Target, an HhH-GPD domain-containing protein: MLHWFSVDHNDFTKMAAKYGPKLRSALLALPGVGEETADSLLVYVFDQPAFIADKYARNLFSFLGYRRIDTYAKLKRRIKLPANFDDRDAQEFHGLIDEFGKQCKTREQFQKSFLASFSLKNSD

Starting nanobody: QVQLQESGGGTVQPGGSLKLSCSAAPETFRSLFNSGWFRQAPGQEREFVAGIILIFEFTYYADSVKGRFTISRDNAMNAVYLQMNSVKAEDTAVYYCAAGPFFASSDSGPSYLYWGQGTQVTVSS

The site on the target is largely hydrophobic, with helix residues such as Leu60, Phe61, Phe93 and Leu96 joined by loop residues such as Pro82, Phe85 and Phe118. It also includes the acidic Asp89 and Glu92 and the basic Arg77, Arg78 and Lys80. The nanobody, numbered sequentially along its chain, approaches mainly through its three CDR loops.

Every structure and outcome here is computed, not measured. Each candidate is compared with the parent sequence, the best design up to that point, and all mutations are in the nanobody.

## Candidate 1

What does I53V do in CDR2?

Result: It is predicted to be harmless, and the parent sequence stays. Valine is a carbon shorter than isoleucine but still rests against target Phe85 and Phe93, so that carbon appears dispensable.

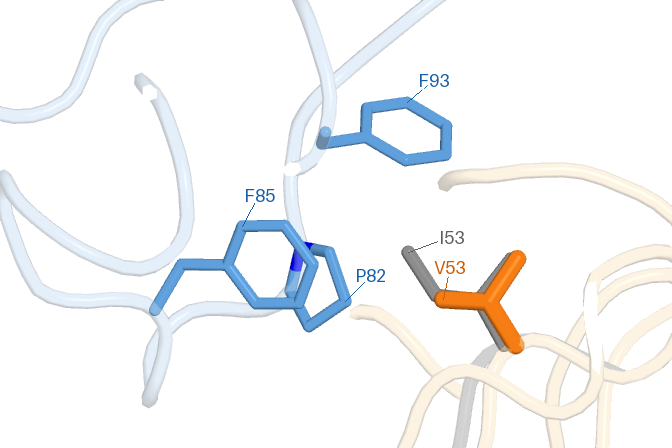
I53V beside target Pro82, Phe85 and Phe93, with the old side chain gray, the new one orange and target residues blue. Dashes in these pictures mark polar contacts in a single prediction; the discussion ignores those that don't recur across predictions.

## Candidate 2

How does F58G, also in CDR2, fare?

Result: It is a large predicted loss and is dropped. Nanobody Phe58 lies against target Phe85, Asp89, Glu92 and Leu96, whereas the glycine variant cannot be placed reliably on the target. Removing the side chain probably leaves that surface uncovered and may loosen the loop.

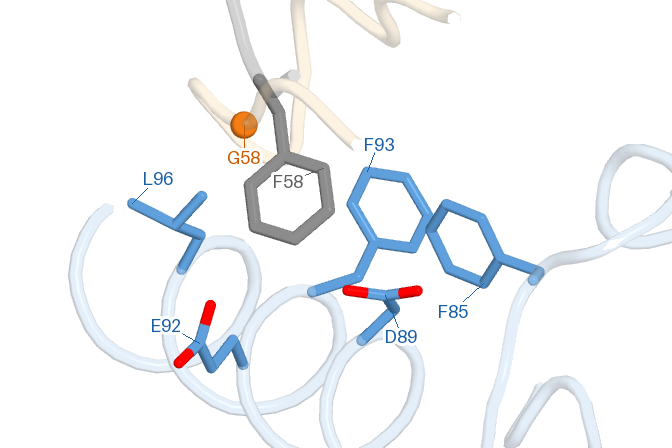
F58G laid onto the parent's pose, near target Phe85, Asp89, Glu92 and Leu96.

## Candidate 3

What follows from F103Y+G109A in CDR3?

Result: Predicted affinity decreases sharply, and neither mutation is kept. Nanobody Phe103 only grazes target Arg78, Ile79 and Lys80, and Gly109 has no stable contact. The variant's binding mode is uncertain, and such sparse contacts do not explain the loss.

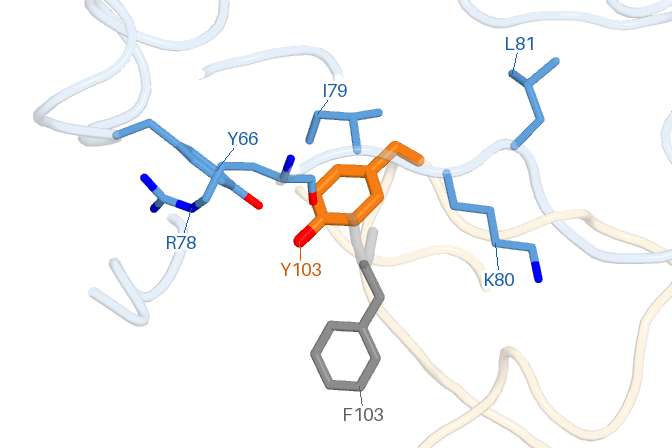
F103Y overlaid on the parent's pose, with target Tyr66, Arg78, Ile79 and Lys80.

## Candidate 4

How does A104D in CDR3 affect binding?

Result: The candidate is predicted to bind better and becomes the parent sequence. Alanine hardly reaches target Arg78, while aspartate lies against it and forms a salt bridge. Pairing opposite charges is the likely source of the gain.

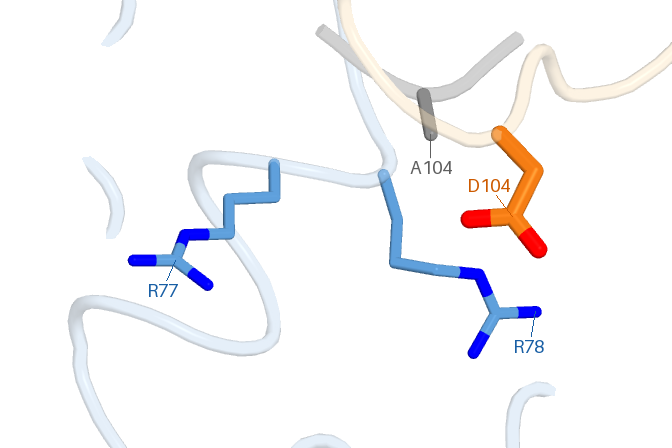
A104D near target Arg77 and Arg78, with the old binder laid onto the new pose.

## Candidate 5

What happens with E27W+D104Q, in CDR1 and CDR3?

Result: The pair is predicted to be very harmful and is discarded. In the parent, nanobody Glu27 forms a salt bridge with target Lys121, as Asp104 does with target Arg78. Neither replacement is charged, which may be why no dependable complex emerges, but their separate effects are unknown.

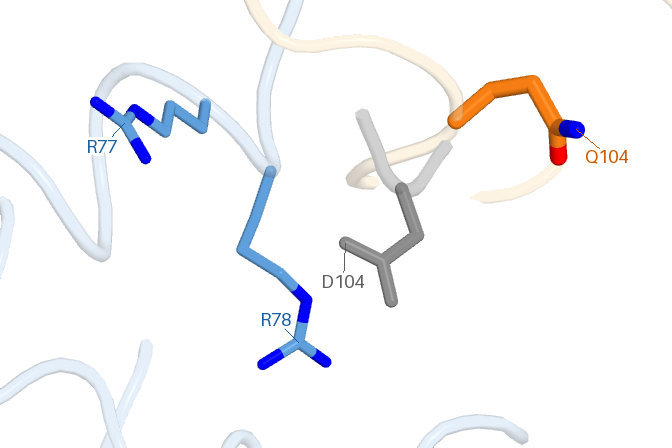
D104Q superimposed on the parent's pose, beside target Arg77 and Arg78.

## Candidate 6

What is the effect of S31I+S105R, in CDR1 and CDR3?

Result: This candidate is predicted to bind much worse, so the parent stands. Nanobody Ser31 skims target Ser119, Leu120 and Lys121, and Ser105 skims target Arg77 and Arg78. The variant has no clear placement. An arginine could be repelled by those basic neighbors, though the bulkier isoleucine might also be responsible.

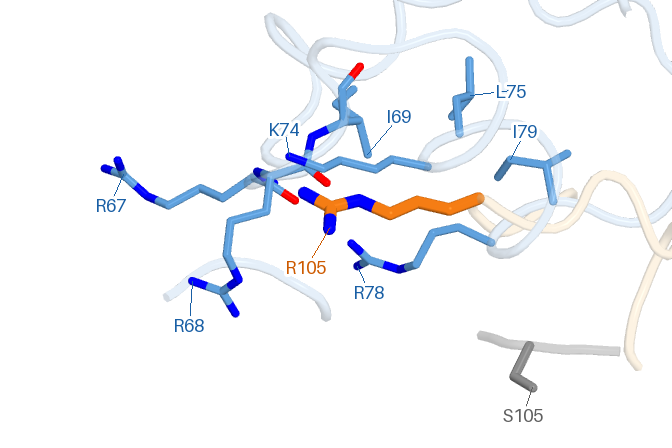
S105R laid onto the parent's pose, among target Arg67, Arg68, Lys74 and Arg78.

## Candidate 7

How does E27D+L54V+F103W, spanning all three CDRs, compare?

Result: It brings a large predicted loss and is set aside. Aspartate shortens the nanobody side chain that reaches target Lys121, valine trims one that brushes target Phe118, and tryptophan enlarges one near target Tyr66, Arg78 and Ile79. With the resulting complex unresolved, no single cause can be picked out.

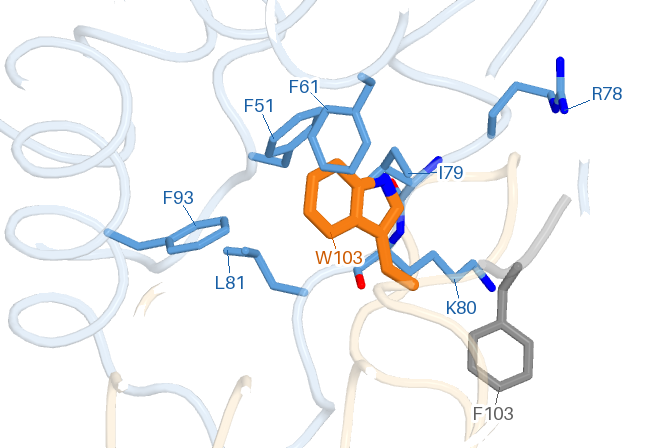
F103W overlaid on the parent's pose, with target Phe61, Arg78, Ile79 and Lys80.

## Candidate 8

What comes of I53N+F103A, in CDR2 and CDR3?

Result: Predicted affinity decreases steeply, and the parent is retained. Nanobody Ile53 sits against target Pro82, Phe85 and Phe93, a nonpolar patch that probably suits asparagine poorly. However, alanine also removes the lightly engaged Phe103 ring, and the model offers no trustworthy arrangement from which to judge either change.

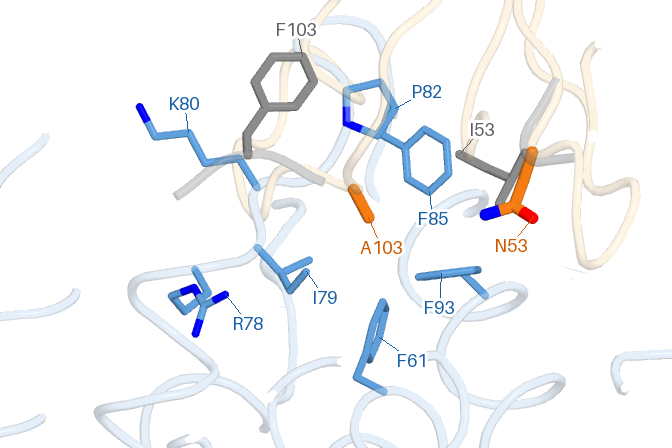
F103A and I53N laid onto the parent's pose, near target Arg78, Lys80, Pro82, Phe85 and Phe93.

## Candidate 9

What does F58K do in CDR2?

Result: It is a predicted gain and is carried forward. Like phenylalanine, lysine lies along target Asp89, Glu92 and Leu96. It gives up target Phe85 in this model but forms salt bridges with both acids. Together with F58G, this suggests that the position needs a substantial side chain and benefits from a positive tip.

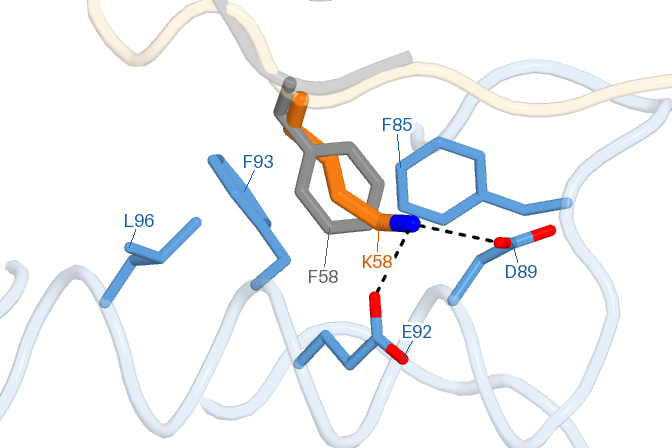
F58K with target Phe85, Asp89, Glu92, Phe93 and Leu96.

## Candidate 10

How does F56L+F103L, in CDR2 and CDR3, turn out?

Result: These mutations are predicted to be strongly harmful, and both are dropped. Nanobody Phe56 fills a pocket of target Leu60, Phe93, Leu96, Ile97, Phe100, Phe114 and Leu115, while Phe103 touches target Tyr66. The variant's position on the target is uncertain. Leucine may underfill the pocket, but that change is not tested alone.

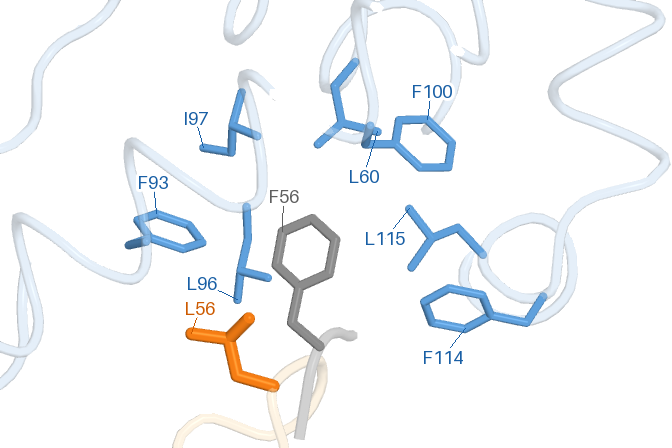
F56L amid target Leu60, Phe93, Leu96, Ile97, Phe100 and Leu115.

## Candidate 11

What is the effect of S106N in CDR3?

Result: Predicted affinity is essentially unchanged, so the parent keeps its serine. Neither side chain holds a steady contact with the target here, which plausibly explains the tolerance. Elsewhere, nanobody Phe102 picks up target Phe61, without evident benefit.

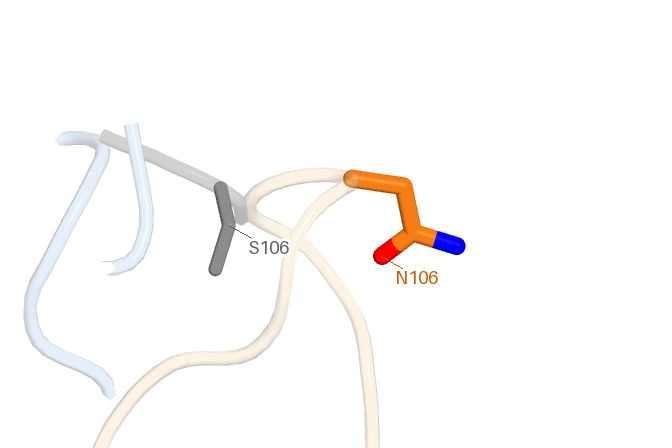
S106N with the old binder laid onto the new pose and no target residue close enough to draw.

## Candidate 12

How does I53F in CDR2 fare?

Result: The candidate is predicted to bind worse and is not kept. Phenylalanine retains the contacts with target Pro82 and Phe85 and adds Phe93. Other contacts shift, however: nanobody Phe33 leaves target Phe61 for Phe118 and Ser119, and nanobody Tyr60 loses target Asn84. Since valine is tolerated, the ring may be too bulky to fit without disturbing its neighbors.

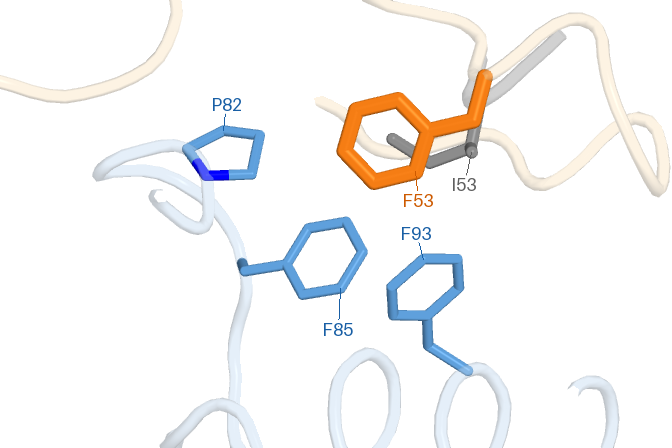
I53F against target Pro82, Phe85 and Phe93.

## Candidate 13

What follows from L54W+Y60K in CDR2?

Result: A large predicted loss leaves the parent in place. Nanobody Leu54 only brushes target Phe118, while Tyr60 covers target Pro82, Asn84 and Phe85. No convincing complex is found for the variant. Losing the aromatic cover could be costly, as could accommodating tryptophan at position 54.

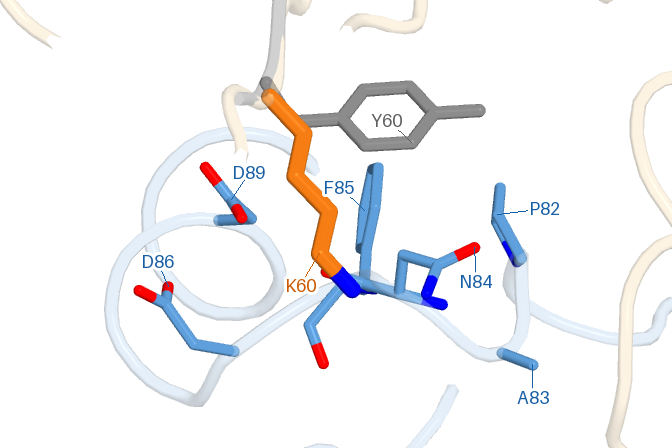
Y60K superimposed on the parent's pose, near target Pro82, Asn84, Phe85 and Asp89.

## Candidate 14

What does I55M do in CDR2?

Result: It is predicted to be neutral, and the parent sequence stays. Isoleucine contacts target Phe118, and the longer, flexible methionine also reaches target Phe61, Leu64 and Phe93. The wider contact does not translate into a better prediction.

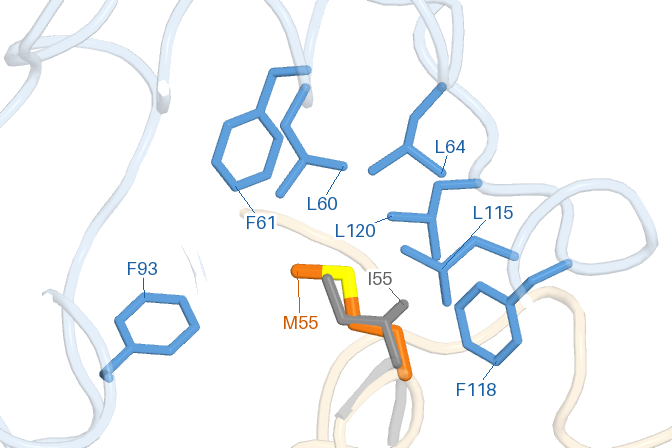
I55M among target Phe61, Leu64, Phe93 and Phe118.

## Candidate 15

What happens with I55M+Y60W in CDR2?

Result: Predicted affinity increases, and both mutations enter the parent sequence. Nanobody Met55 keeps target Phe118 and adds Phe93 and Leu115. Nanobody Trp60 preserves the tyrosine's contacts with target Pro82, Asn84 and Phe85, extends to Asp89 and hydrogen-bonds to the Asn84 backbone. Because I55M alone makes little difference, the broader tryptophan ring probably drives the gain, though it may need the methionine.

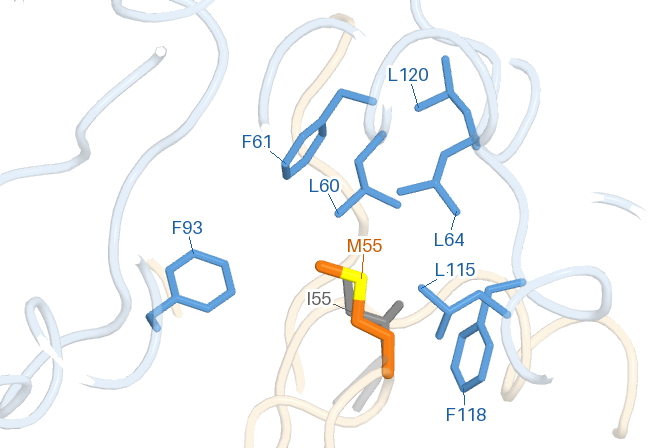
I55M in this candidate, with target Phe93, Leu115 and Phe118.

## Candidate 16

How does F103E+S108G+S111A in CDR3 compare?

Result: The set is predicted to be helpful and is adopted. Nanobody Glu103 keeps the backbone hydrogen bond to target Tyr66 but loses the phenylalanine's contact with target Lys80. Gly108, like the serine, touches the target only lightly. Ala111 gives up contact against target Pro82 and a hydrogen bond to the Ala83 backbone, now merely grazing that loop.

Meanwhile, nanobody Asp104 gains a hydrogen bond to the backbone of target Arg67, and framework Phe38 and Phe48 meet target Ala83. The loop may settle better, with its added negative charge suiting the basic surroundings, but no one mutation can be credited.

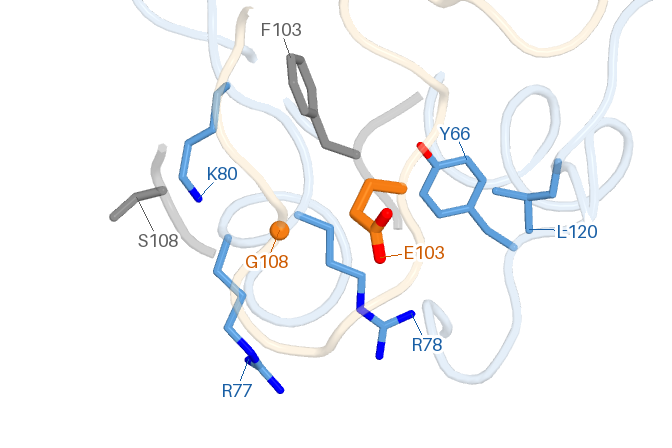
F103E and S108G near target Tyr66, Arg77, Arg78 and Lys80.

## Candidate 17

What comes of T59Q+S106D, in CDR2 and CDR3?

Result: The pair is predicted to be harmless but offers no advantage, so it is not adopted. Nanobody position 59 barely reaches target Asp89 with either residue. Position 106 trades a backbone hydrogen bond with target Arg77 for salt bridges with target Arg68 and Arg78, an exchange that may roughly balance out.

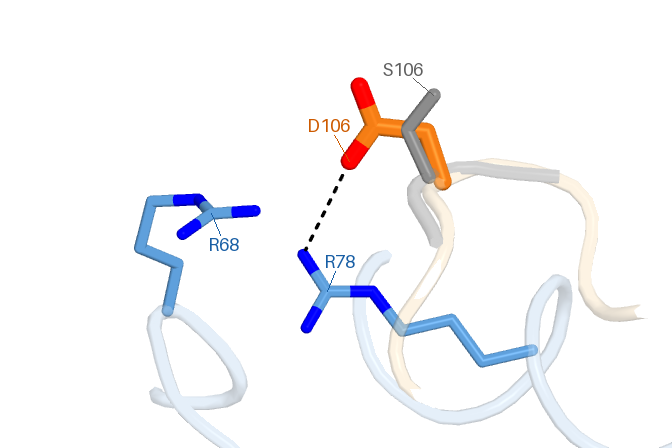
S106D beside target Arg68 and Arg78.

## What the target favors

The best design is candidate 16: QVQLQESGGGTVQPGGSLKLSCSAAPETFRSLFNSGWFRQAPGQEREFVAGIILMFEKTWYADSVKGRFTISRDNAMNAVYLQMNSVKAEDTAVYYCAAGPFEDSSDGGPAYLYWGQGTQVTVSS

It carries I55M+F58K+Y60W+F103E+A104D+S108G+S111A and is predicted to bind far better than the starting nanobody, with a confidently modelled interface.

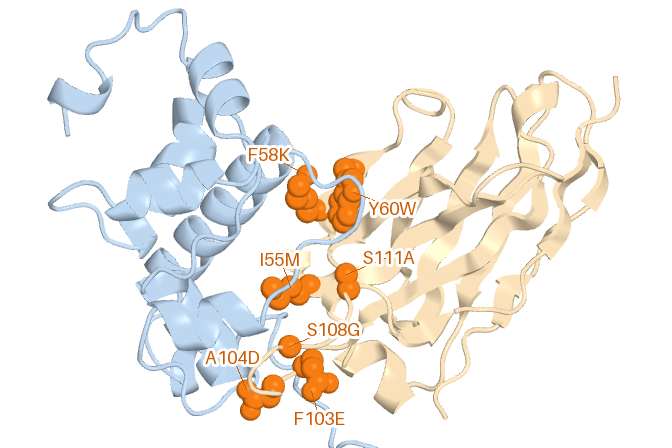
The final complex, with the target pale blue, the binder pale orange and side chains that differ from the start as orange spheres.

The predictions favor a hydrophobic core supplied largely by CDR2. Nanobody position 53 suits a modest aliphatic side chain, isoleucine or valine, against target Phe85 and Phe93. Met55 and Phe56 occupy the surface around target Leu60 and Phe93, and Trp60 covers target Pro82 to Phe85. From CDR3, Phe102 meets target Phe61, Leu64, Tyr66, Phe118 and Leu120, although it is never varied.

Around that core, the predictions favor matched charges: lysine at nanobody position 58 for target Asp89 and Glu92, and aspartate at 104 for target Arg78. Glu103 with Gly108 and Ala111 is favored as a set.

The clearest things to avoid are glycine at nanobody position 58 and phenylalanine at 53. Asparagine at 53, leucine at 56, lysine at 60, glutamine at 104 and arginine at 105 are also suspect, though each appears only alongside another mutation. Extra contacts or salt bridges do not by themselves guarantee a predicted gain.